User: The target is a DUF4248 domain-containing protein from Parabacteroides, and the binder is an antibody Fv.

Target: MTDEKRKIERAWGYQELALKYFPDSKPECASVQLRRWIKLSGELTARLTACGWRPGRKVLTPRQVACIVDHLGEP

Starting Fv: VH: QVQLVQSGAEVKKPGASVKVSCKASGYNFTTGFIHWVRQAPGQGLEWMGWIYFENGQTNYTQMFQGRVTMTRDTSISTAYMEVSRLRSDDTAVYYCARLTYKLRRPGVILVWGKGTTVTVSS VL: QSALTQPPSASGSPGQSVTISCTGTSSDVDGFDFVSWYQQHPGKAPKLMIYEVSKRSSGVPDRFSGSKSGNTASLTVSGLQAEDEADYYCSSHDSNGNPVFGGGTKLTVL

Structure prediction before any mutation:
């Protein structure tokens, strides 16, 4: 894959990503639900923390987004 | 097909250490976690901890703090679990296990190794 | 950290239904939505039977079913067969997101 240029991820709003996983939810409900999924997985929490994530962050780095998507699957 | 192949049975004396290996095959192991679960004869399943294969980070249950060491070798897709200062009540079958991911939910243990019997003679 | 309580034993005759309970002591709202059940025959590794309370793992016959009410999950084995004689473990995650197992239930087929 040529430097993954076509798969370069961008930063995402946390709520923006949550809405992709929970498209039928109101934005704040989607954010709460994604946080619940992260909390219930010690493994995902450990992966995200290793990428510099902390609870309550409103913006996710491209690496943090990739981590969530790799762990939970595509929204 | 994902498989976890564990090292063979061990017999140890009290005070010794044992190191069990768990080789993963048939799946990309580098972003995964390997869990270790033990079961004493006639007893239930007891979660010991996990190792994050990518960076070697570990998480041990309180009971095993200071006595368990989990490591890995990414070049051969192998995780290791070592228990030191063995006691007779460490006699058990030791399983390595892998959770499934990509189900949009917390993982569950889908793949178990066949277990490694460790006998600690009193 | 929550504990999962199972009865130590259960029994039934061939063709009957048996229900095994798993009660959590934690008040975690979402933790019990992800209860799983494992079957273990003597000398064998555990096998995943049920995940997410009620979903059957691949290859598991539909006579195995799961449900929950409040902080109690249940595994029901209907049409009981001799091969169902095994130990059954429920599992969930504690407040730190780590796996936790119930104490196990020995199911005897009479």
């Amino acid at each position: 894959m040529t430097d993954e240029k076509r798969k370069i991820e961008r930063a995402w709003g946390y709520q923006e990503l949550a809405l992709k996983y929970f498209p039928d939810s109101k934005p704040e409900c989607a954010s709460v639900q994604l946080r619940r999924w992260i909390k219930l997985s010690g493994e995902l929490t450990a992966r995200l923390t290793a990428c510099g994530w902390r609870p309550g962050r409103k913006v996710l780095t491209p690496r943090q987004v990739a981590c969530i998507v790799d762990h939970l699957g595509e929204p | 097909q994902v498989q976890l192949v564990q090292s063979g049975a061990e017999v140890k004396k009290p005070g010794a250490s044992v190191k069990v290996s768990c080789k993963a095959s048939g799946y990309n192991f580098t972003t995964g976690f390997i869990h270790w679960v033990r079961q004493a004869p006639g007893q239930g399943l007891e979660w010991m901890g996990w190792i994050y294969f990518e960076n070697g980070q570990t998480n041990y249950t309180q009971m095993f703090q200071g006595r368990v060491t989990m490591t890995r070798d990414t070049s051969i897709s192998t995780a290791y679990m070592e228990v030191s200062r063995l006691r007779s009540d460490d006699t058990a079958v030791y399983y390595c296990a892998r959770l499934t991911y990509k189900l949009r939910r917390p993982g569950v243990i889908l793949v178990w190794g066949k277990g490694t019997t460790v006998t600690v003679s009193s | 950290q929550s504990a999962l309580t199972q009865p130590p034993s259960a029994s039934g005759s061939p063709g009957q239904s048996v229900t095994i309970s798993c009660t959590g002591t934690s008040s975690d709202v979402d933790g019990f939505d992800f209860v799983s059940w494992y079957q273990q025959h003597p000398g064998k590794a555990p096998k995943l039977m049920i995940y997410e309370v009620s979903k059957r793992s691949s290859g598991v016959p539909d006579r195995f079913s799961g449900s929950k009410s409040g902080n109690t999950a249940s595994l029901t084995v209907s049409g009981l067969q001799a091969e169902d004689e095994a130990d059954y473990y429920c599992s969930s995650h504690d407040s730190n997101g780590n796996p936790v197992f119930g104490g196990g239930t020995k199911l005897t087929v009479l």

Where do they meet?

Reply: The site is mostly helical, covering target residues from Arg36 to Arg47 and around His71. Numbering is sequential along each chain. Antibody residues carry HC (heavy chain) or LC (light chain); all others are the target's. Every structure, gain, loss and neutral result here is a computational estimate, not a measurement.

User: What does LC p.His93Arg do in CDR-L3?

Reply: It is predicted to strengthen binding. Histidine only grazes Leu40, whereas arginine packs against it and forms a salt bridge with Glu43, probably helped by its reach and positive charge. HC Leu103 also gains a backbone hydrogen bond with Leu72. This becomes the best design so far; each mutant builds on, and is compared with, whichever design holds that place.

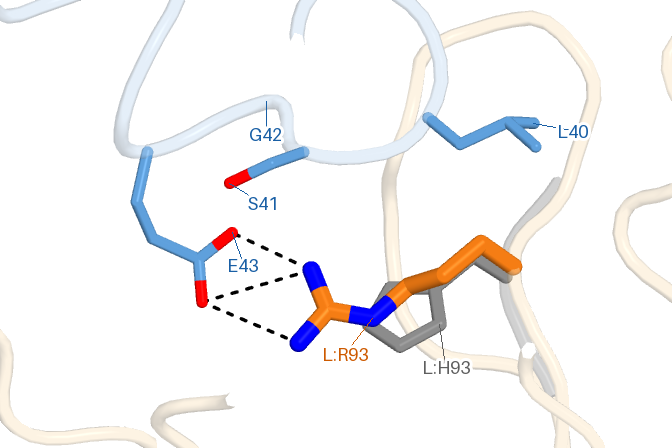
LC p.His93Arg, old side chain gray and new orange, with target Leu40, Ser41, Gly42 and Glu43 in blue. Throughout, dashed lines are the polar contacts of just the one model drawn; the description keeps to bonds found in a majority of the models.

User: And HC p.Leu99Phe in CDR-H3?

Reply: Predicted binding is essentially unchanged. Both side chains merely brush Glu43, so the ring adds no evident contact. Leucine stays.

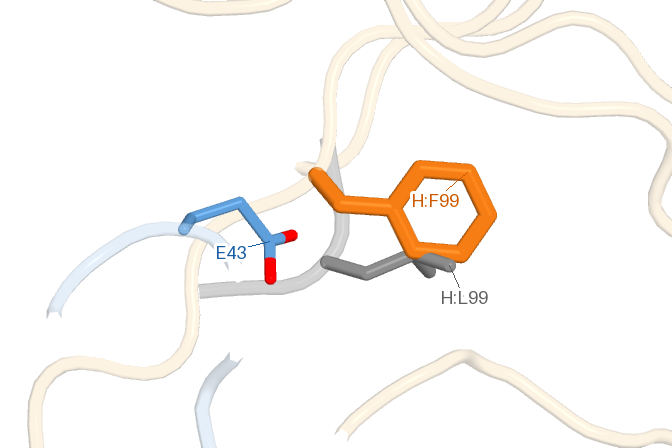
HC p.Leu99Phe beside target Glu43.

User: What about HC p.Leu103Ile/LC p.Arg93His?

Reply: This pair is predicted to weaken binding greatly. HC Leu103 nestles against Tyr21, Phe22, Trp37 and Leu72, while isoleucine just grazes His71. The Glu43 salt bridge also disappears. Both losses may matter, and a new bridge from HC Glu54 to Arg63 does not compensate.

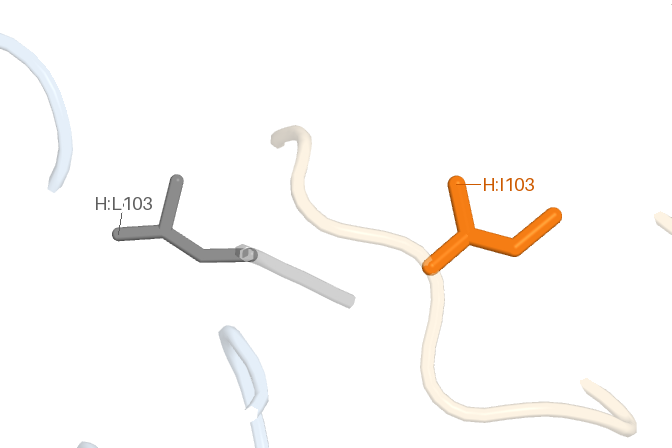
HC p.Leu103Ile, with the old binder laid onto the new pose.

User: How does LC p.Gly97Met fare?

Reply: It is predicted to weaken binding sharply. This CDR-L3 glycine shares a backbone hydrogen bond with Gly42, and the mutant cannot be placed reliably. Such a close approach may leave no room for a side chain.

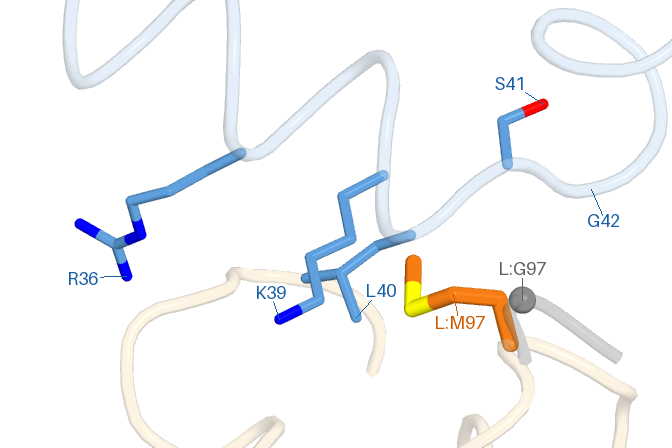
LC p.Gly97Met on the earlier pose, with target Arg36 and Lys39 through Gly42.

User: What comes of HC p.Phe33Trp/HC p.Arg105Asn?

Reply: Together they are predicted to weaken binding. In CDR-H1, tryptophan keeps phenylalanine's packing against Glu43 and Arg47 and adds His71. Neither residue at HC 105 makes steady contact, and other CDR-H3 residues gain some, so the contacts do not explain the decline.

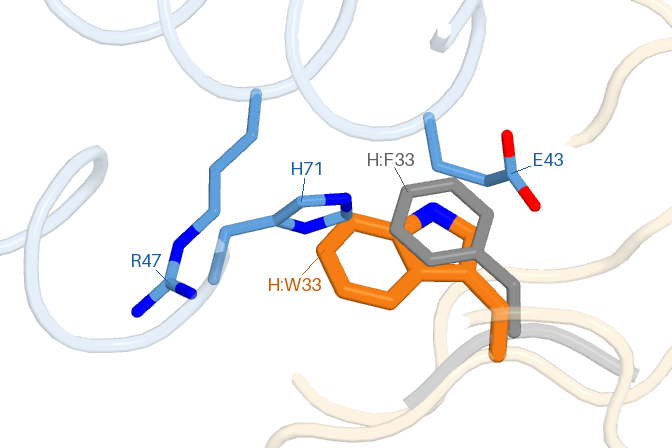
HC p.Phe33Trp with target Glu43, Arg47 and His71.

User: And LC p.Ser95Asn?

Reply: The predicted effect is neutral. Either small polar residue only skims Lys39 from CDR-L3, and serine stays.

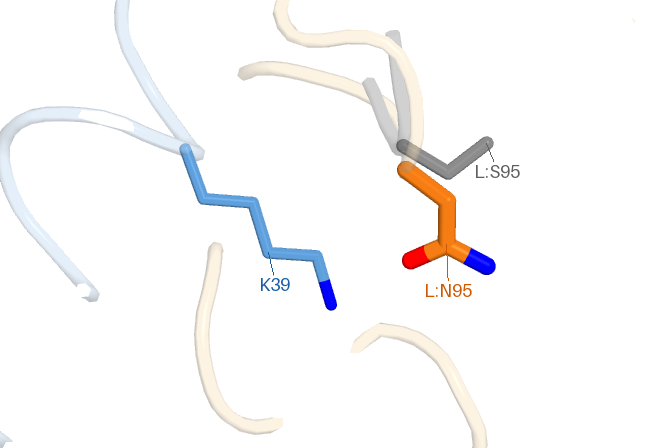
LC p.Ser95Asn beside target Lys39.

User: What about HC p.Thr31Glu/HC p.Phe33Glu/HC p.Leu103Tyr/LC p.Arg93Tyr?

Reply: The combination is predicted to weaken binding severely, leaving no dependable pose. Beforehand, HC Thr31 hydrogen-bonds to Asp70 and HC Phe33 rests against Glu43, so glutamates there could be repelled. The hydrophobic leucine and bridging arginine go too, so no single cause stands out.

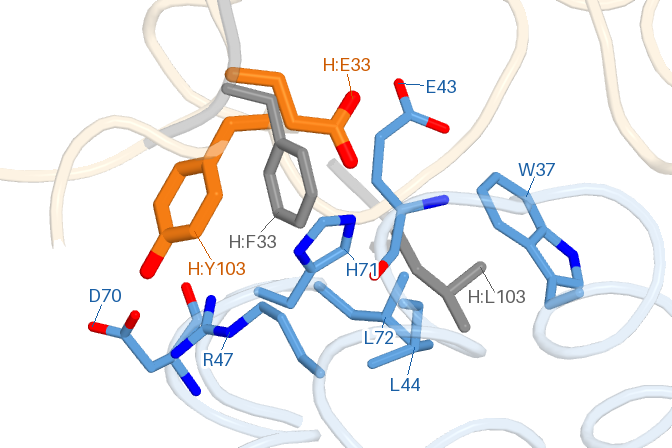
HC p.Phe33Glu/HC p.Leu103Tyr on the earlier pose, with target residues including Trp37, Glu43, Arg47 and Leu72.

User: How about HC p.Gln57Glu/HC p.Tyr101His/HC p.Leu103Ile/LC p.Arg93His?

Reply: This mutant is predicted to weaken binding. HC 57 still brushes Ala46, and HC 101 trades faint contacts with Trp37, His71 and Leu72 for one with Asp70. Likelier causes are the lost HC Leu103 packing and Glu43 salt bridge.

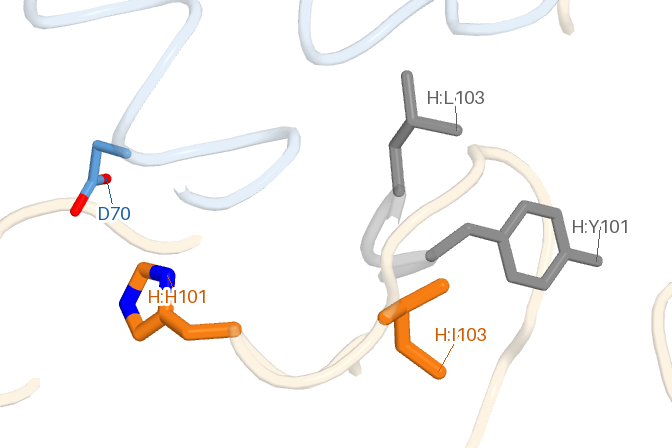
HC p.Leu103Ile/HC p.Tyr101His with target Asp70, the old binder laid onto the new pose.

User: What does LC p.Arg93Trp do?

Reply: Tryptophan is predicted to weaken binding. It hardly reaches Leu40 and cannot form the salt bridge. HC Tyr101 gains a hydrogen bond to Glu43, but HC His35 stops packing there and HC Leu103 loses its bond to Leu72. Bulk apparently cannot replace a flexible, charged side chain.

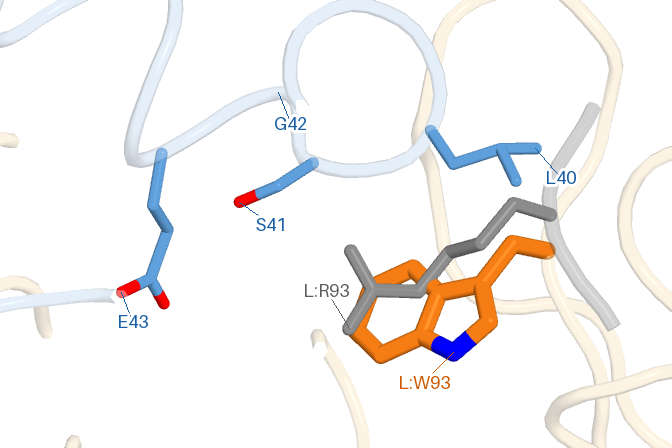
LC p.Arg93Trp with target Leu40 through Glu43.

User: And HC p.Phe33His/HC p.Leu103Ile/LC p.Asp30Gly/LC p.Arg93His?

Reply: These are predicted to weaken binding greatly. No trustworthy pose emerges. They alter LC Asp30, which lies against Arg36, along with partners of Glu43, Arg47 and Trp37, perhaps removing too many supports at once.

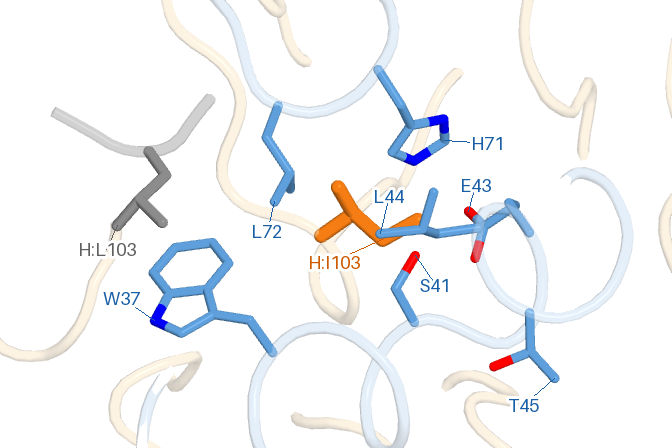
HC p.Leu103Ile on the earlier pose, with target residues including Trp37, His71 and Leu72.

User: What happens with HC p.Phe33Arg/LC p.Phe34Trp?

Reply: Binding is predicted to weaken drastically, and the mutant's placement is uncertain. Arginine could repel Arg47, while tryptophan could crowd Trp37 and Leu40, where LC Phe34 sits. Neither effect is isolated.

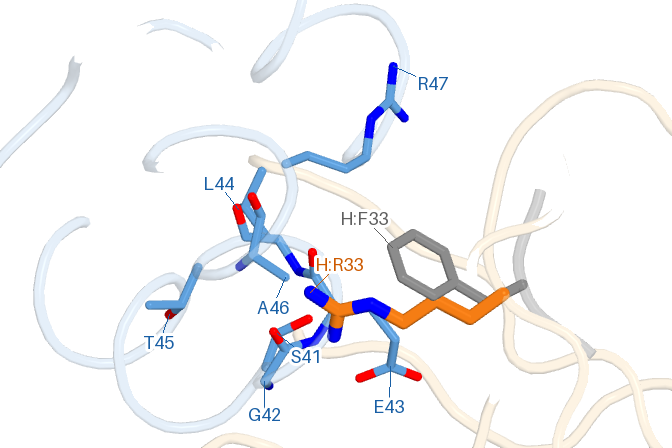
HC p.Phe33Arg on the earlier pose, with target Ser41 through Arg47.

User: And HC p.Tyr101Leu/LC p.Asp30Asn?

Reply: Predicted binding holds about level. HC 101 remains in marginal contact around His71 and Leu72, while LC 30, in CDR-L1, moves its packing from Arg36 to Leu40. Neither substitution is kept.

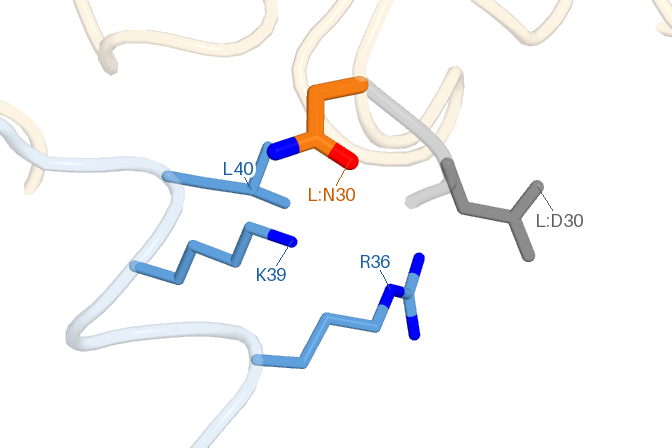
LC p.Asp30Asn with target Arg36, Lys39 and Leu40.

User: What about HC p.Arg104Gln/LC p.Gly31Tyr/LC p.Arg93Gln/LC p.Asn96Asp?

Reply: This set is predicted to weaken binding substantially. The pose shifts, HC 104 loses its hydrogen bond to the Tyr21 backbone, and LC 31 leaves Leu40; LC 96 still skims Lys39 and Gly42. LC Gln93 retains Leu40 packing without the salt bridge, which fits a role for charge without isolating it.

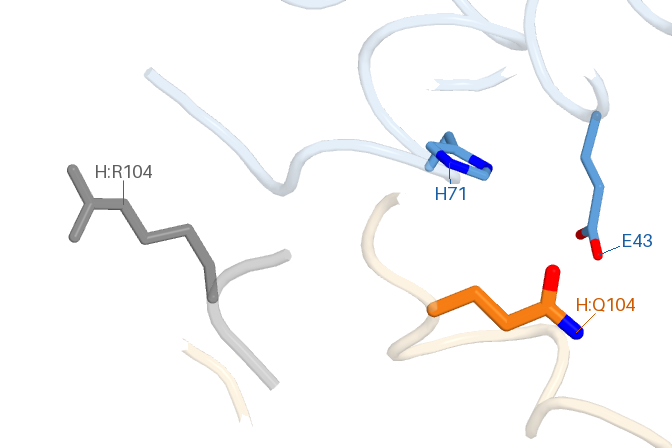
HC p.Arg104Gln with target Glu43 and His71, the old binder laid onto the new pose.

User: How does HC p.Leu103Ile/HC p.Arg104Gly/HC p.Pro106Leu/LC p.Asp30Glu fare?

Reply: It is predicted to strengthen binding. The pose shifts: HC 103 gives up its hydrophobic contacts and HC 104 its Tyr21 bond. Where proline has no steady contact, HC Leu106 packs against Trp37, Leu40 and Ser41 and makes a backbone hydrogen bond to His71. HC Arg105 meets Tyr21, HC Leu99 meets Glu43, and HC Tyr101 meets Arg47, while LC 30 stays against Arg36.

Glycine's flexibility and the removal of proline may let CDR-H3 present a different leucine to the hydrophobic patch, though no substitution earns sole credit. All four enter the best design so far.

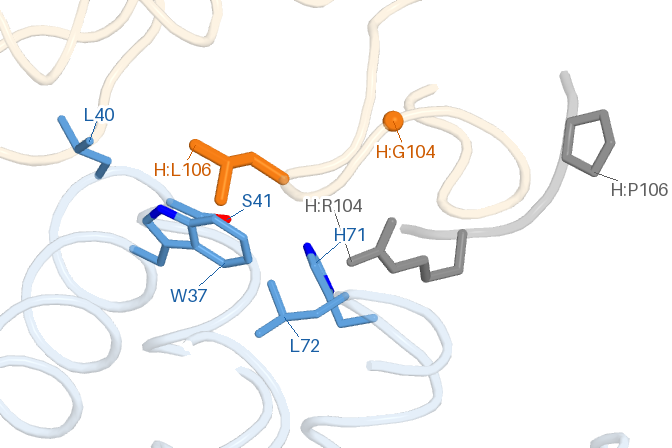
HC p.Pro106Leu/HC p.Arg104Gly with target Trp37, Leu40, Ser41, His71 and Leu72, the old binder laid onto the new pose.

User: What does HC p.Gly104Asn do?

Reply: Asparagine is predicted to weaken binding. Glycine's light touch on His71 vanishes, as does packing by HC Leu99 and HC Tyr101. HC Arg105 gains Leu72 but loses a hydrogen bond to the Glu74 backbone. This loop arrangement may depend on glycine's backbone freedom.

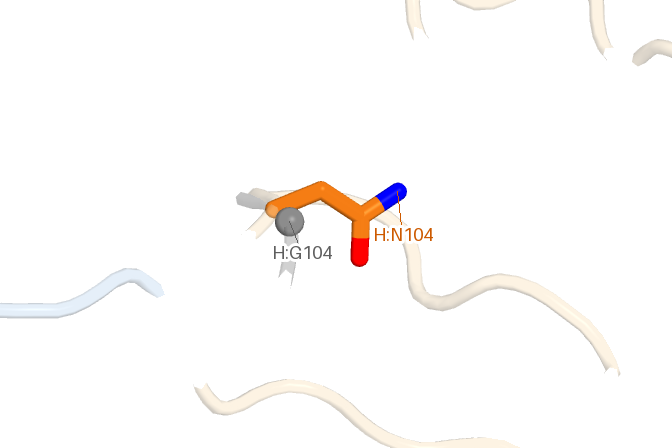
Close-up of HC p.Gly104Asn.

User: And HC p.Leu106Pro/LC p.Glu30Asp?

Reply: Reverting both is predicted to weaken binding. Proline retains Leu40, Ser41 and His71 contacts but misses Trp37, and the shorter aspartate only grazes Arg36 and Leu40. HC Arg105 also loses Tyr21 and Glu74. Reduced reach at either substituted position could contribute.

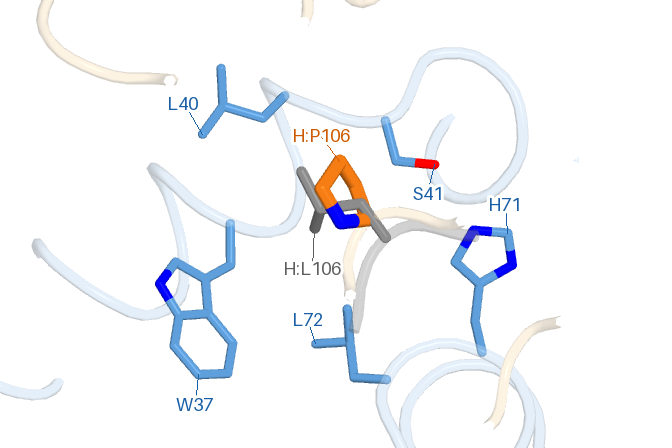
HC p.Leu106Pro with target Trp37, Leu40, Ser41, His71 and Leu72.

User: What about HC p.Tyr52Leu/LC p.Phe34Leu?

Reply: The pair is predicted to weaken binding greatly. In CDR-H2, packing against Arg47 fades to a touch, while LC 34 keeps Leu40 but loses Trp37. HC Leu106 also loses its His71 bond. Flat aromatic rings probably suit these arginine and tryptophan surfaces better than leucine does.

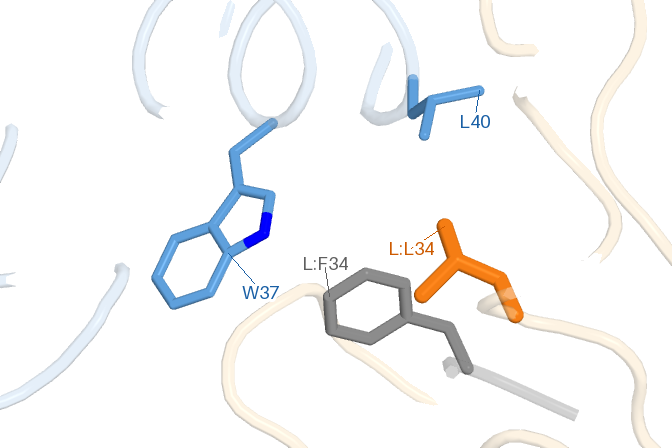
LC p.Phe34Leu with target Trp37 and Leu40.

User: And HC p.Phe53Ile/HC p.Leu110Met?

Reply: These are predicted to strengthen binding, and both are kept. Neither position, in CDR-H2 and CDR-H3 respectively, steadily contacts the target before or after. However, HC Lys102 gains packing against Asp70 and Gly73 and a backbone hydrogen bond with His71, suggesting an indirect effect on loop shape.

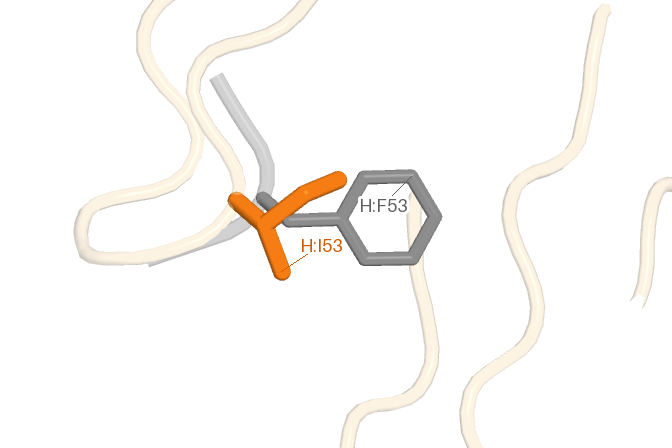
Close-up of HC p.Phe53Ile.

User: Which design comes out best, and what does this target want?

Reply: That last mutant is best, with predicted binding far stronger than at the start. It carries HC p.Phe53Ile/HC p.Leu103Ile/HC p.Arg104Gly/HC p.Pro106Leu/HC p.Leu110Met/LC p.Asp30Glu/LC p.His93Arg.

Final Fv: VH: QVQLVQSGAEVKKPGASVKVSCKASGYNFTTGFIHWVRQAPGQGLEWMGWIYIENGQTNYTQMFQGRVTMTRDTSISTAYMEVSRLRSDDTAVYYCARLTYKIGRLGVIMVWGKGTTVTVSS VL: QSALTQPPSASGSPGQSVTISCTGTSSDVEGFDFVSWYQQHPGKAPKLMIYEVSKRSSGVPDRFSGSKSGNTASLTVSGLQAEDEADYYCSSRDSNGNPVFGGGTKLTVL

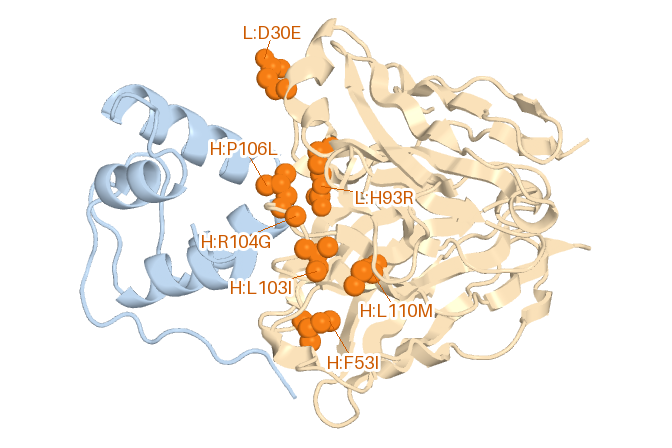
The final complex, target pale blue and binder pale orange, with side chains that differ from the start as orange spheres.

The predictions favor arginine at LC 93, lying against Leu40 and pairing with Glu43, which also hydrogen-bonds with HC His35. They favor hydrophobic cover for Trp37 and Leu40 from HC Leu106 and LC Phe34, aromatic rings at HC 33 and HC 52 against Arg47, and, more tentatively, acidic LC Glu30 and LC Asp33 near Arg36. HC Lys102 and HC Arg105 secure the target backbone at His71, Leu72 and Glu74.

They disfavor replacing the glycines at LC 97 or HC 104 and giving up the Glu43 salt bridge. Judging from combined substitutions only, they also disfavor a charge at HC 33 and trading the rings at HC 52 and LC 34 for leucines.